# Minibinder design against a gammaproteobacterial SEC-C domain-containing protein

This site on a SEC-C domain-containing protein from Gammaproteobacteria mixes aromatic and aliphatic side chains with acidic residues and exposed loop backbone. A binder has to cover the nonpolar surface without leaving nearby polar groups cut off from both water and a partner. All structures and outcomes here come from prediction, and none has been measured.

Target sequence: MPEAVGNSCCCGSGLACAECCQPLLSGVRQAATASALMRSRYAAFAVDDAAYLLATWHPQTRPPQLKPQDLGDVQWLSLQITDVASGGEQDQHGEVEFIARYRMNGRVESHHERSRFSRVQGQWLYVDGGLLPTTAAVKTGRNARCECGSGRKYKQCCGRRSGAYDTL

Starting minibinder, 76 residues: MKFELYRQYEGVTIYRFELDNGEIIEVYVAKDEDRNVYIMAYSKKRGRRLLTILKNLSELTILIMIHKLVKKFLSQ

Co-folded model of the target and the binder:
């Protein structure tokens, strides 16, 4: 079966979730890069996996608690990584800029952020991020509506599935 | 209900909700040096109210919570 048939990960990678985010969420593997961690955390948001978010959060910036209901009532539509600085397999720090589109309270909205990541004892962890203005590219008509063409079914990564993107 | 990141000042982010009836809710998110996150709502109709104080949140988590807190604020 072509990998594009019905199992593309909603994180926008184009890979099947089983080859992208699922092994990370299940704990079978750790993210090799900052961008892979970012995709897996997006998938965790999409399935309300608070435990995974806490487990991949730098201890110095991690909230004391996070519950699945803190994440719910959001329909994640797409993730687009727009820039990556460092964060490769041999790096100790990295930054990932992304635009996430979501539906909440009946309206489609965009979130633009540049997140910082650090490797601690071999594990990539989320540190923090900064908000950026929404770019014009995410406001263009029909192209802004549906990055995956069928977003409703695969918006939930892996359970709710999502896939991999180009690696940097 | 329309939503946007309205303004950012040093240490303060303001989100804005415009309700279908035209009412504007401003949500102020302030962080201090101890990573406390203060979330406060304001509208002309409802006045100012501190909604919550949290610690060590990501911007995505704050985003989700703002939508939920505003919904609760409006139900009062």
């Amino acid at each position: 079966m072509p990998e594009a048939v019905g199992n593309s990960c909603c994180c926008g990678s184009g890979l099947a979730c089983a080859e992208c985010c699922q092994p990370l969420l299940s704990g079978v593997r750790q993210a090799a890069t900052a961008s892979a961690l970012m995709r897996s955390r997006y998938a965790a948001f999409a399935v309300d996996d608070a435990a995974y978010l806490l487990a991949t959060w730098h201890p110095q910036t991690r909230p004391p608690q996070l519950k699945p209901q803190d994440l719910g009532d959001v329909q994640w539509l797409s993730l687009q990584i727009t820039d990556v600085a460092s964060g490769g397999e041999q790096d100790q720090h990295g930054e990932v800029e992304f635009i996430a589109r979501y539906r909440m309270n009946g309206r489609v909205e965009s979130h633009h952020e540049r997140s910082r990541f650090s490797r601690v004892q071999g594990q990539w962890l989320y540190v923090d991020g900064g908000l950026l203005p929404t770019t014009a590219a995410v406001k263009t008509g029909r192209n802004a509506r549906c990055e995956c063409g069928s977003g409703r079914k695969y918006k939930q990564c892996c359970g709710r599935r999502s896939g991999a993107y180009d690696t940097l | 209900m329309k939503f946007e990141l309205y303004r950012q000042y040093e240490g303060v982010t303001i989100y804005r909700f415009e309700l279908d009836n035209g009412e504007i809710i401003e949500v102020y998110v302030a962080k201090d040096e101890d990573r406390n996150v203060y979330i406060m709502a304001y509208s002309k109709k409802r006045g100012r109210r501190l909604l919550t104080i949290l610690k060590n949140l990501s911007e995505l988590t704050i985003l989700i919570m703002i939508h939920k807190l505003v919904k609760k604020f409006l139900s009062q």

The binder meets the target with a helix, the loop leading into it and parts of several strands. Each round edits the reference, meaning the best design so far, and is judged against it. Target residues are labelled as such, and all others belong to the binder.

## The helix and its approach loop

Round 1 makes L63F in the helix, where the leucine rests against target Y102 and H111. The predicted effect is strongly negative, and the variant cannot be placed reliably on the target. A rigid, larger ring may fit this spot poorly, although there are no dependable contacts to confirm it.

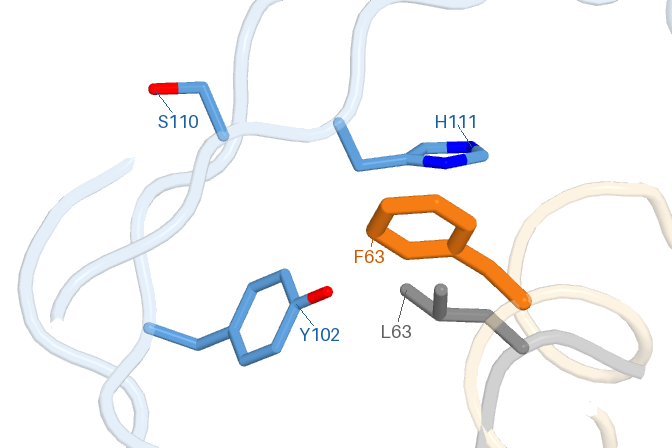
L63F beside target Y102, S110 and H111, with the old side chain in gray, the new one in orange and target residues in blue. These views use one predicted model apiece and draw its polar contacts as dashes; some don't hold up in repeat predictions, and the text doesn't count them.

Round 2 combines R35K and N56Y. Strand residue R35 hydrogen-bonds to the backbone of target Q60, while loop residue N56 lies along target T61, R62 and P63 and bonds to the backbone of that arginine. The modelled interface deteriorates. K35 only grazes target Q60, and Y56 lies against target D128 instead. Losing the hydrogen bonds is a plausible cause, but the two edits cannot be separated.

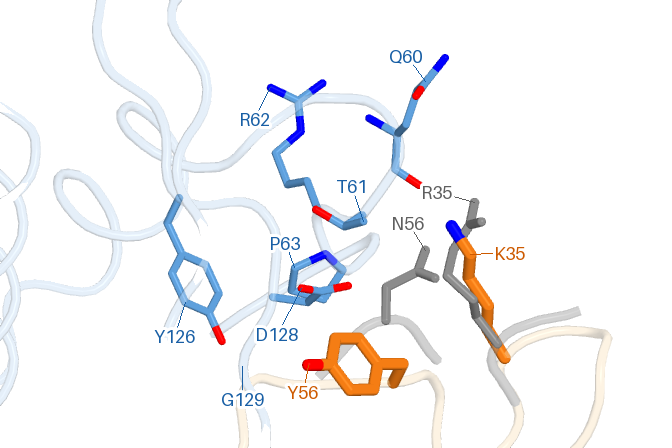
N56Y and R35K with target Q60 through P63, Y126 and D128.

Round 3 introduces M1Q and K68N. M1 makes a backbone hydrogen bond to target R107. On the helix, K68 bonds to the backbone of target Q69 and G72, forms a salt bridge with target D73 and touches target M104. The prediction is essentially unchanged, so the starting design remains the reference. Q1 keeps the backbone bond, which needs no particular side chain, whereas the shorter N68 hardly reaches the target. K71 now pairs with target D73 and may compensate.

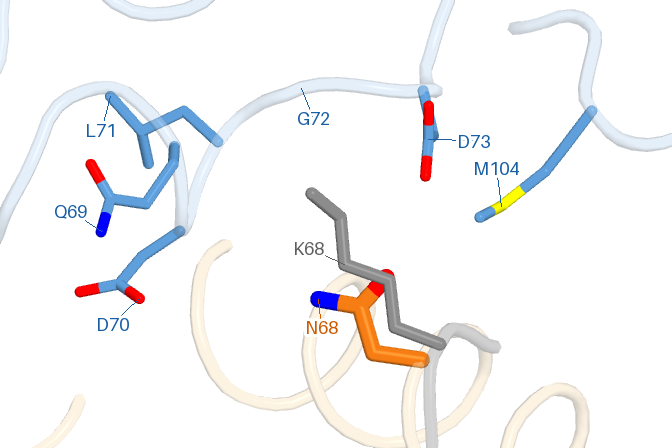
K68N with target Q69, G72, D73 and M104.

## The helix against the aromatic patch

Round 4 makes two helix edits, L60M and M65F. L60 sits among target F45, W76, F98 and H111, and M65 just brushes target D70. The modelled interface improves, and both edits enter the reference. M60 keeps target F45, W76 and F98 but leaves the histidine, F65 settles against target D70, and L63 gains target W76. Flexible methionine may fit better between the rings, or phenylalanine may add useful coverage at the edge.

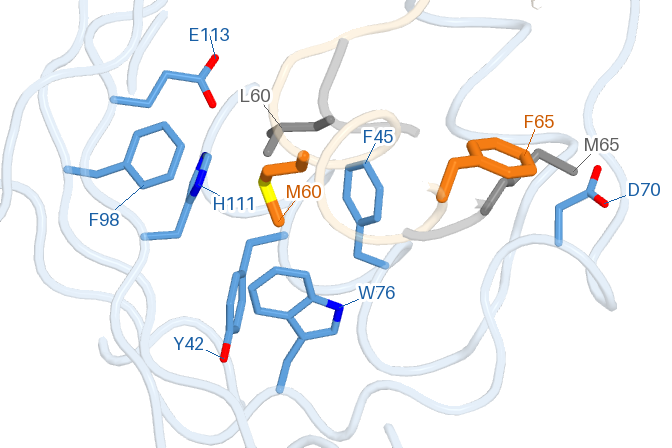
L60M and M65F with target F45, D70, W76, F98 and H111.

Round 5 tests T61I, at a helix threonine that touches target F45. Its predicted effect is positive, and the edit is carried forward. I61 reaches target W57, L66 and L71 as well as F45, although L63 gives up target W76. Isoleucine keeps threonine's branched shape while replacing the hydroxyl with a larger hydrocarbon group, which probably fills this nonpolar recess more completely.

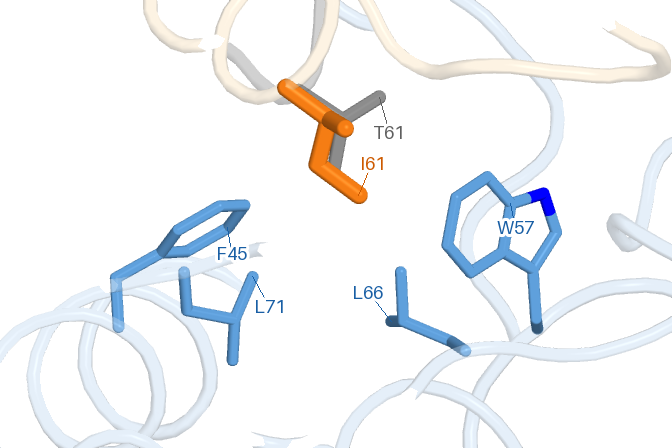
T61I among target F45, W57, L66 and L71.

Round 6 pairs F3A with M60S. F3, in the first strand, lies against target E109, and M60 contacts target F45, W76 and F98. The modelled interface deteriorates sharply, leaving no trustworthy bound arrangement. Serine would likely leave a gap and put a hydroxyl among the rings, but removing the F3 ring may also contribute.

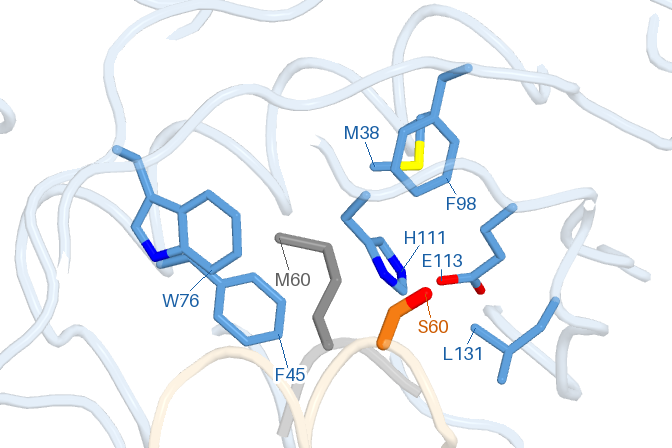
M60S, laid onto the earlier design's pose, with target F45, W76, F98 and H111.

Round 7 applies M60L and K68M. M60 occupies the same aromatic patch, while K68 bonds to the backbone of target Q69 and touches target D73. The predicted effect is strongly negative. L60 recovers its original contacts, M68 only skims the target, and R35 loses its bond to target Q60. Undoing L60M may cost something, as may a nonpolar side chain beside an acidic loop. Loss of lysine alone is an unconvincing explanation, since round 3 tolerates asparagine there.

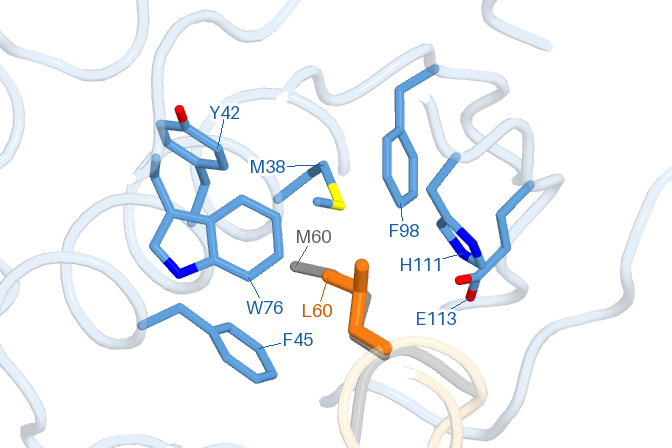
M60L with target F45, W76, F98 and H111.

## The strands and loops around the helix

Round 8 makes the strand edits Q8M and T52A. Q8 has only a glancing contact with target L131, and T52 has no consistent target partner. The modelled interface improves, making this variant the reference. M8 now rests on target L131, as does T13, while L57 gains target P63 and M60 gains target H111. Methionine plausibly suits the leucine surface better than a polar amide does. A52 still has no steady contact, though an indirect contribution remains possible.

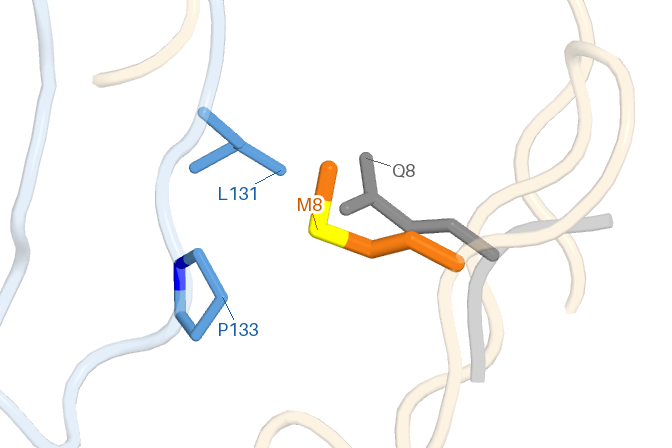
Q8M near target L131 and P133.

Round 9 brings together L5S and S58D. L5, in the first strand, lightly brushes target L132, P133 and T134, and S58, just before the helix, sits against target W57 and Y126. A large negative effect is predicted. D58 forms a salt bridge with target R41 and adds target F45, while S5 makes little contact. M1 loses its bond to target R107, and T13 leaves target L131. The cost of placing a charge among aromatic rings may outweigh the salt bridge, though L5S could also disturb the strand.

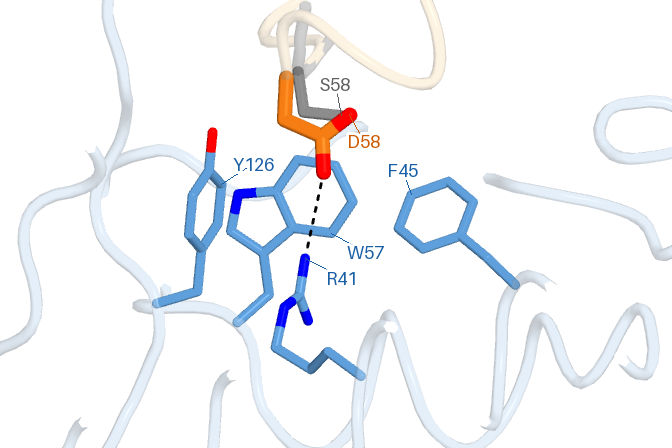
S58D with target R41, F45, W57 and Y126.

Round 10 reverses a charge with E33K, at a loop position with no regular target contact. The predicted effect is neutral, and the reference keeps E33. Lysine finds no steady partner either, suggesting that this position is too remote for its charge to matter much.

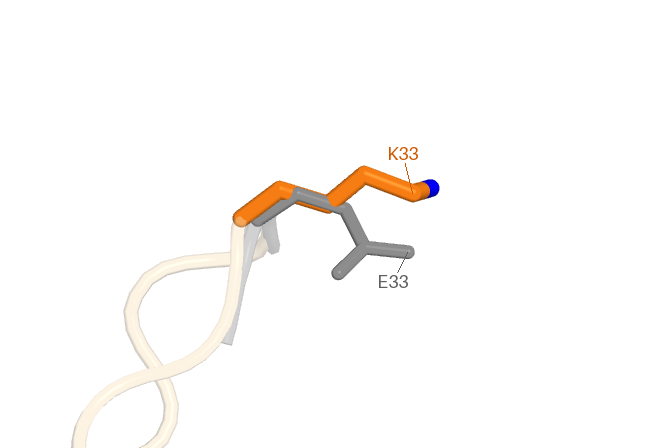
E33K, with no target residue close enough to be drawn.

## The helix flanks and neighbouring strands

Round 11 tries F3Y and E59K. F3 contacts target E109, and E59, at the start of the helix, lies against target E113 and L131. The modelled interface deteriorates. Both new side chains keep those partners, and K59 adds target G129, but the binder shifts. N56 loses its hold on target R62, and T13 leaves target L131. Lysine beside a target glutamate looks attractive in isolation, yet any benefit seems to be outweighed by the shift, which either edit could cause.

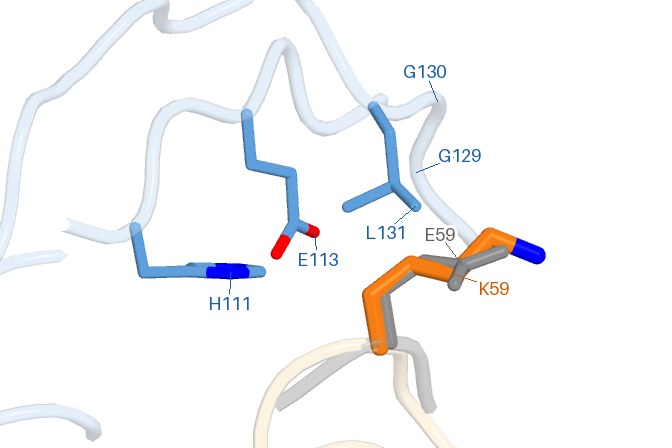
E59K with target H111, E113, G129 and L131, the old binder laid onto the new pose.

Round 12 makes E59V and H67M. E59 touches target E113 and L131. Farther along the helix, H67 hydrogen-bonds to target Y102 and N105 and lies against target Y102 and M104. Here the predicted effect is strongly negative. V59 trades target L131 for target H111, M67 retains only target M104, and K68 loses its bond to target G72. Methionine cannot replace histidine's hydrogen bonds, which probably matters, although the share due to valine is unknown.

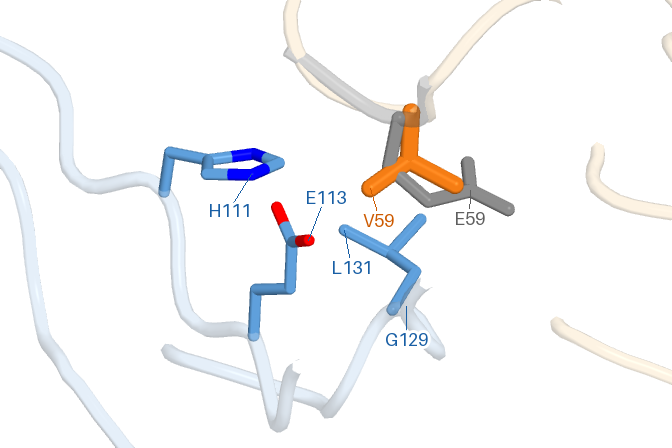
E59V with target H111, E113, G129 and L131.

Round 13 removes a hydroxyl with Y15F, at a second-strand residue that scarcely reaches target L131. The modelled interface holds about level, and the edit is not retained. F15 makes fuller contact with that leucine, but T13 loses it and N56 lets go of target R62. The gain and the losses may roughly cancel.

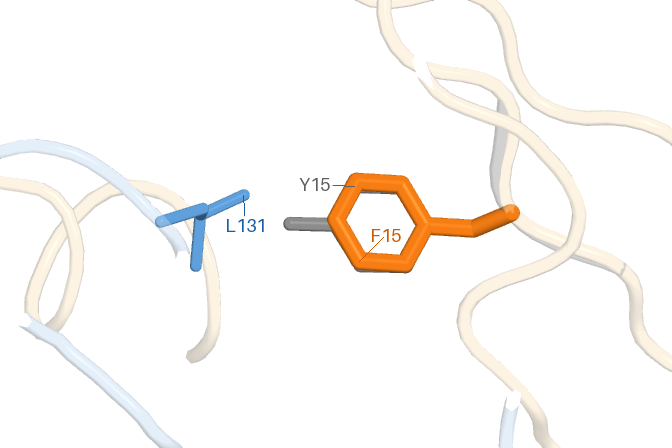
Y15F beside target L131, the old binder laid onto the new pose.

## The contact face of the helix and its entry

Round 14 combines S58I and I64F. S58 adjoins target W57 and Y126, while helix residue I64 nestles against target L71, V74 and W76. The modelled interface deteriorates severely, and no reliable placement emerges. Both edits add bulk where the surfaces already meet, so crowding is a reasonable guess, without contacts to show where it occurs.

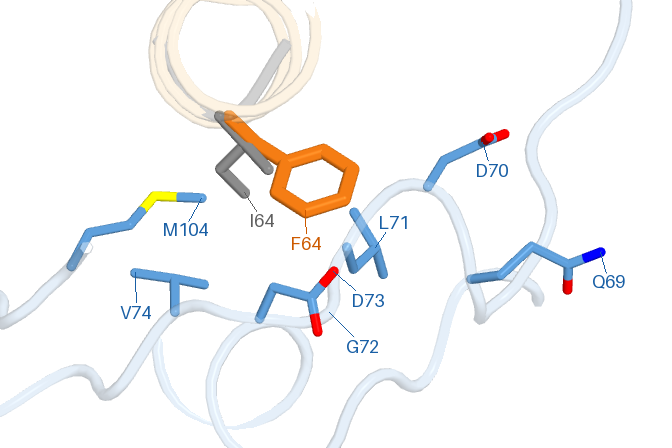
I64F, laid onto the earlier design's pose, with target L71, D73, V74 and M104.

Round 15 introduces I61L and K68N. I61 contacts target F45, W57, L66 and L71, and K68 engages target Q69, G72, D73 and M104. Little changes in the predicted outcome, so the reference stands. L61 keeps its predecessor's partners except target L71, and N68 makes only faint contact. H67 loses its bond to target Y102, while K71 gains one to target N105. Leucine appears to fill the recess adequately, and the K68 contacts again seem dispensable when asparagine takes its place.

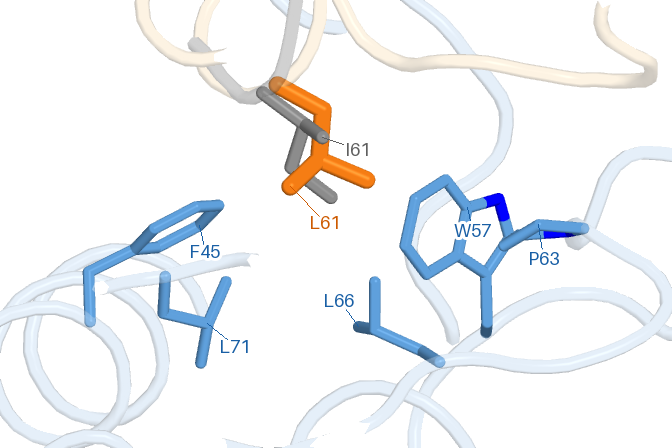
I61L among target F45, W57, P63, L66 and L71.

Round 16 pairs E59Q with L63F. E59 meets target E113 and L131, and L63 meets target Y102 and H111. The predicted effect is negative by a wide margin. Both positions keep their partners, and Q59 adds a hydrogen bond to the backbone of target G129. T13 loses target L131 and K68 its bond to target G72, but these changes hardly explain so large a decline. Because L63F alone fares badly in round 1, it is the likelier cause.

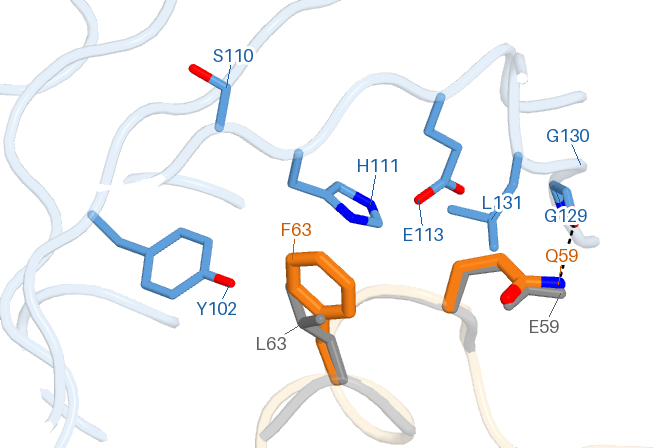
E59Q and L63F with target Y102, H111, E113, G129 and L131.

Round 17 applies S58M and E59A, replacing the serine against target W57 and Y126 and the glutamate against target E113 and L131. The modelled interface deteriorates greatly. M58 reaches target F45 as well, but A59 makes only marginal contact. The binder shifts, separating N56 from target R62 and I64 from target W76. Extra bulk at 58 may displace the helix, and trimming 59 may remove some of its support.

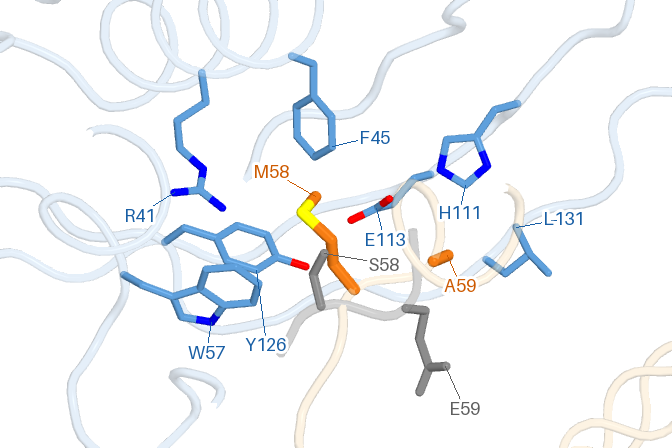
S58M and E59A with target F45, W57, E113, Y126 and L131.

## The whole interface

The best design is the round 8 reference, carrying Q8M, T52A, L60M, T61I and M65F. Its interface is confidently predicted and greatly improved over that of the starting model.

Final sequence: MKFELYRMYEGVTIYRFELDNGEIIEVYVAKDEDRNVYIMAYSKKRGRRLLAILKNLSEMIILIFIHKLVKKFLSQ

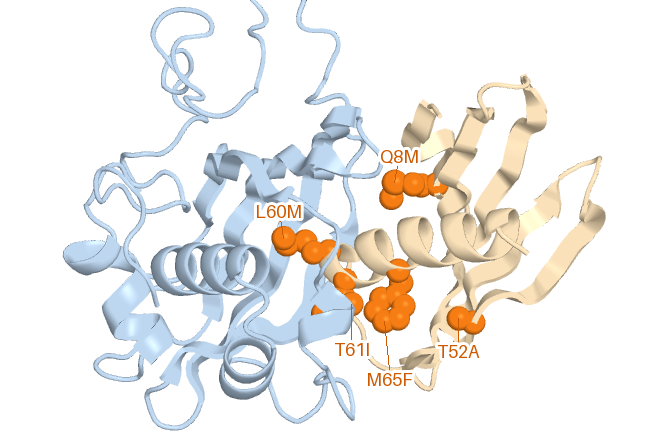
The whole final complex, with the target in pale blue, the binder in pale orange and side chains that differ from the start as orange spheres.

The predictions favor a helix that presents nonpolar, non-aromatic side chains to the target's rings: methionine at 60, isoleucine or leucine at 61, leucine at 63 and isoleucine at 64. T61I is the only improvement isolated by a single edit. M60, F65 against target D70, and M8 against target L131 each arrive as part of a favorable pair.

Around this core, the models favor polar residues that can hydrogen-bond to the target, notably N56 to the backbone of target R62 and H67 to target Y102 and N105. They also favor keeping the small S58, along with E59 and F3, although this evidence comes from paired edits. Position 68 accepts lysine or asparagine, and the charge at 33 appears unimportant.

The clearest thing to avoid is phenylalanine at 63. Paired edits also caution against bulk or negative charge at 58, a small polar residue at 60, an aromatic ring at 56 or 64, and methionine at 67 or 68. In these predictions, an added salt bridge or hydrogen bond does not by itself make a better design, and close nonpolar packing that leaves the helix in place is the more promising route.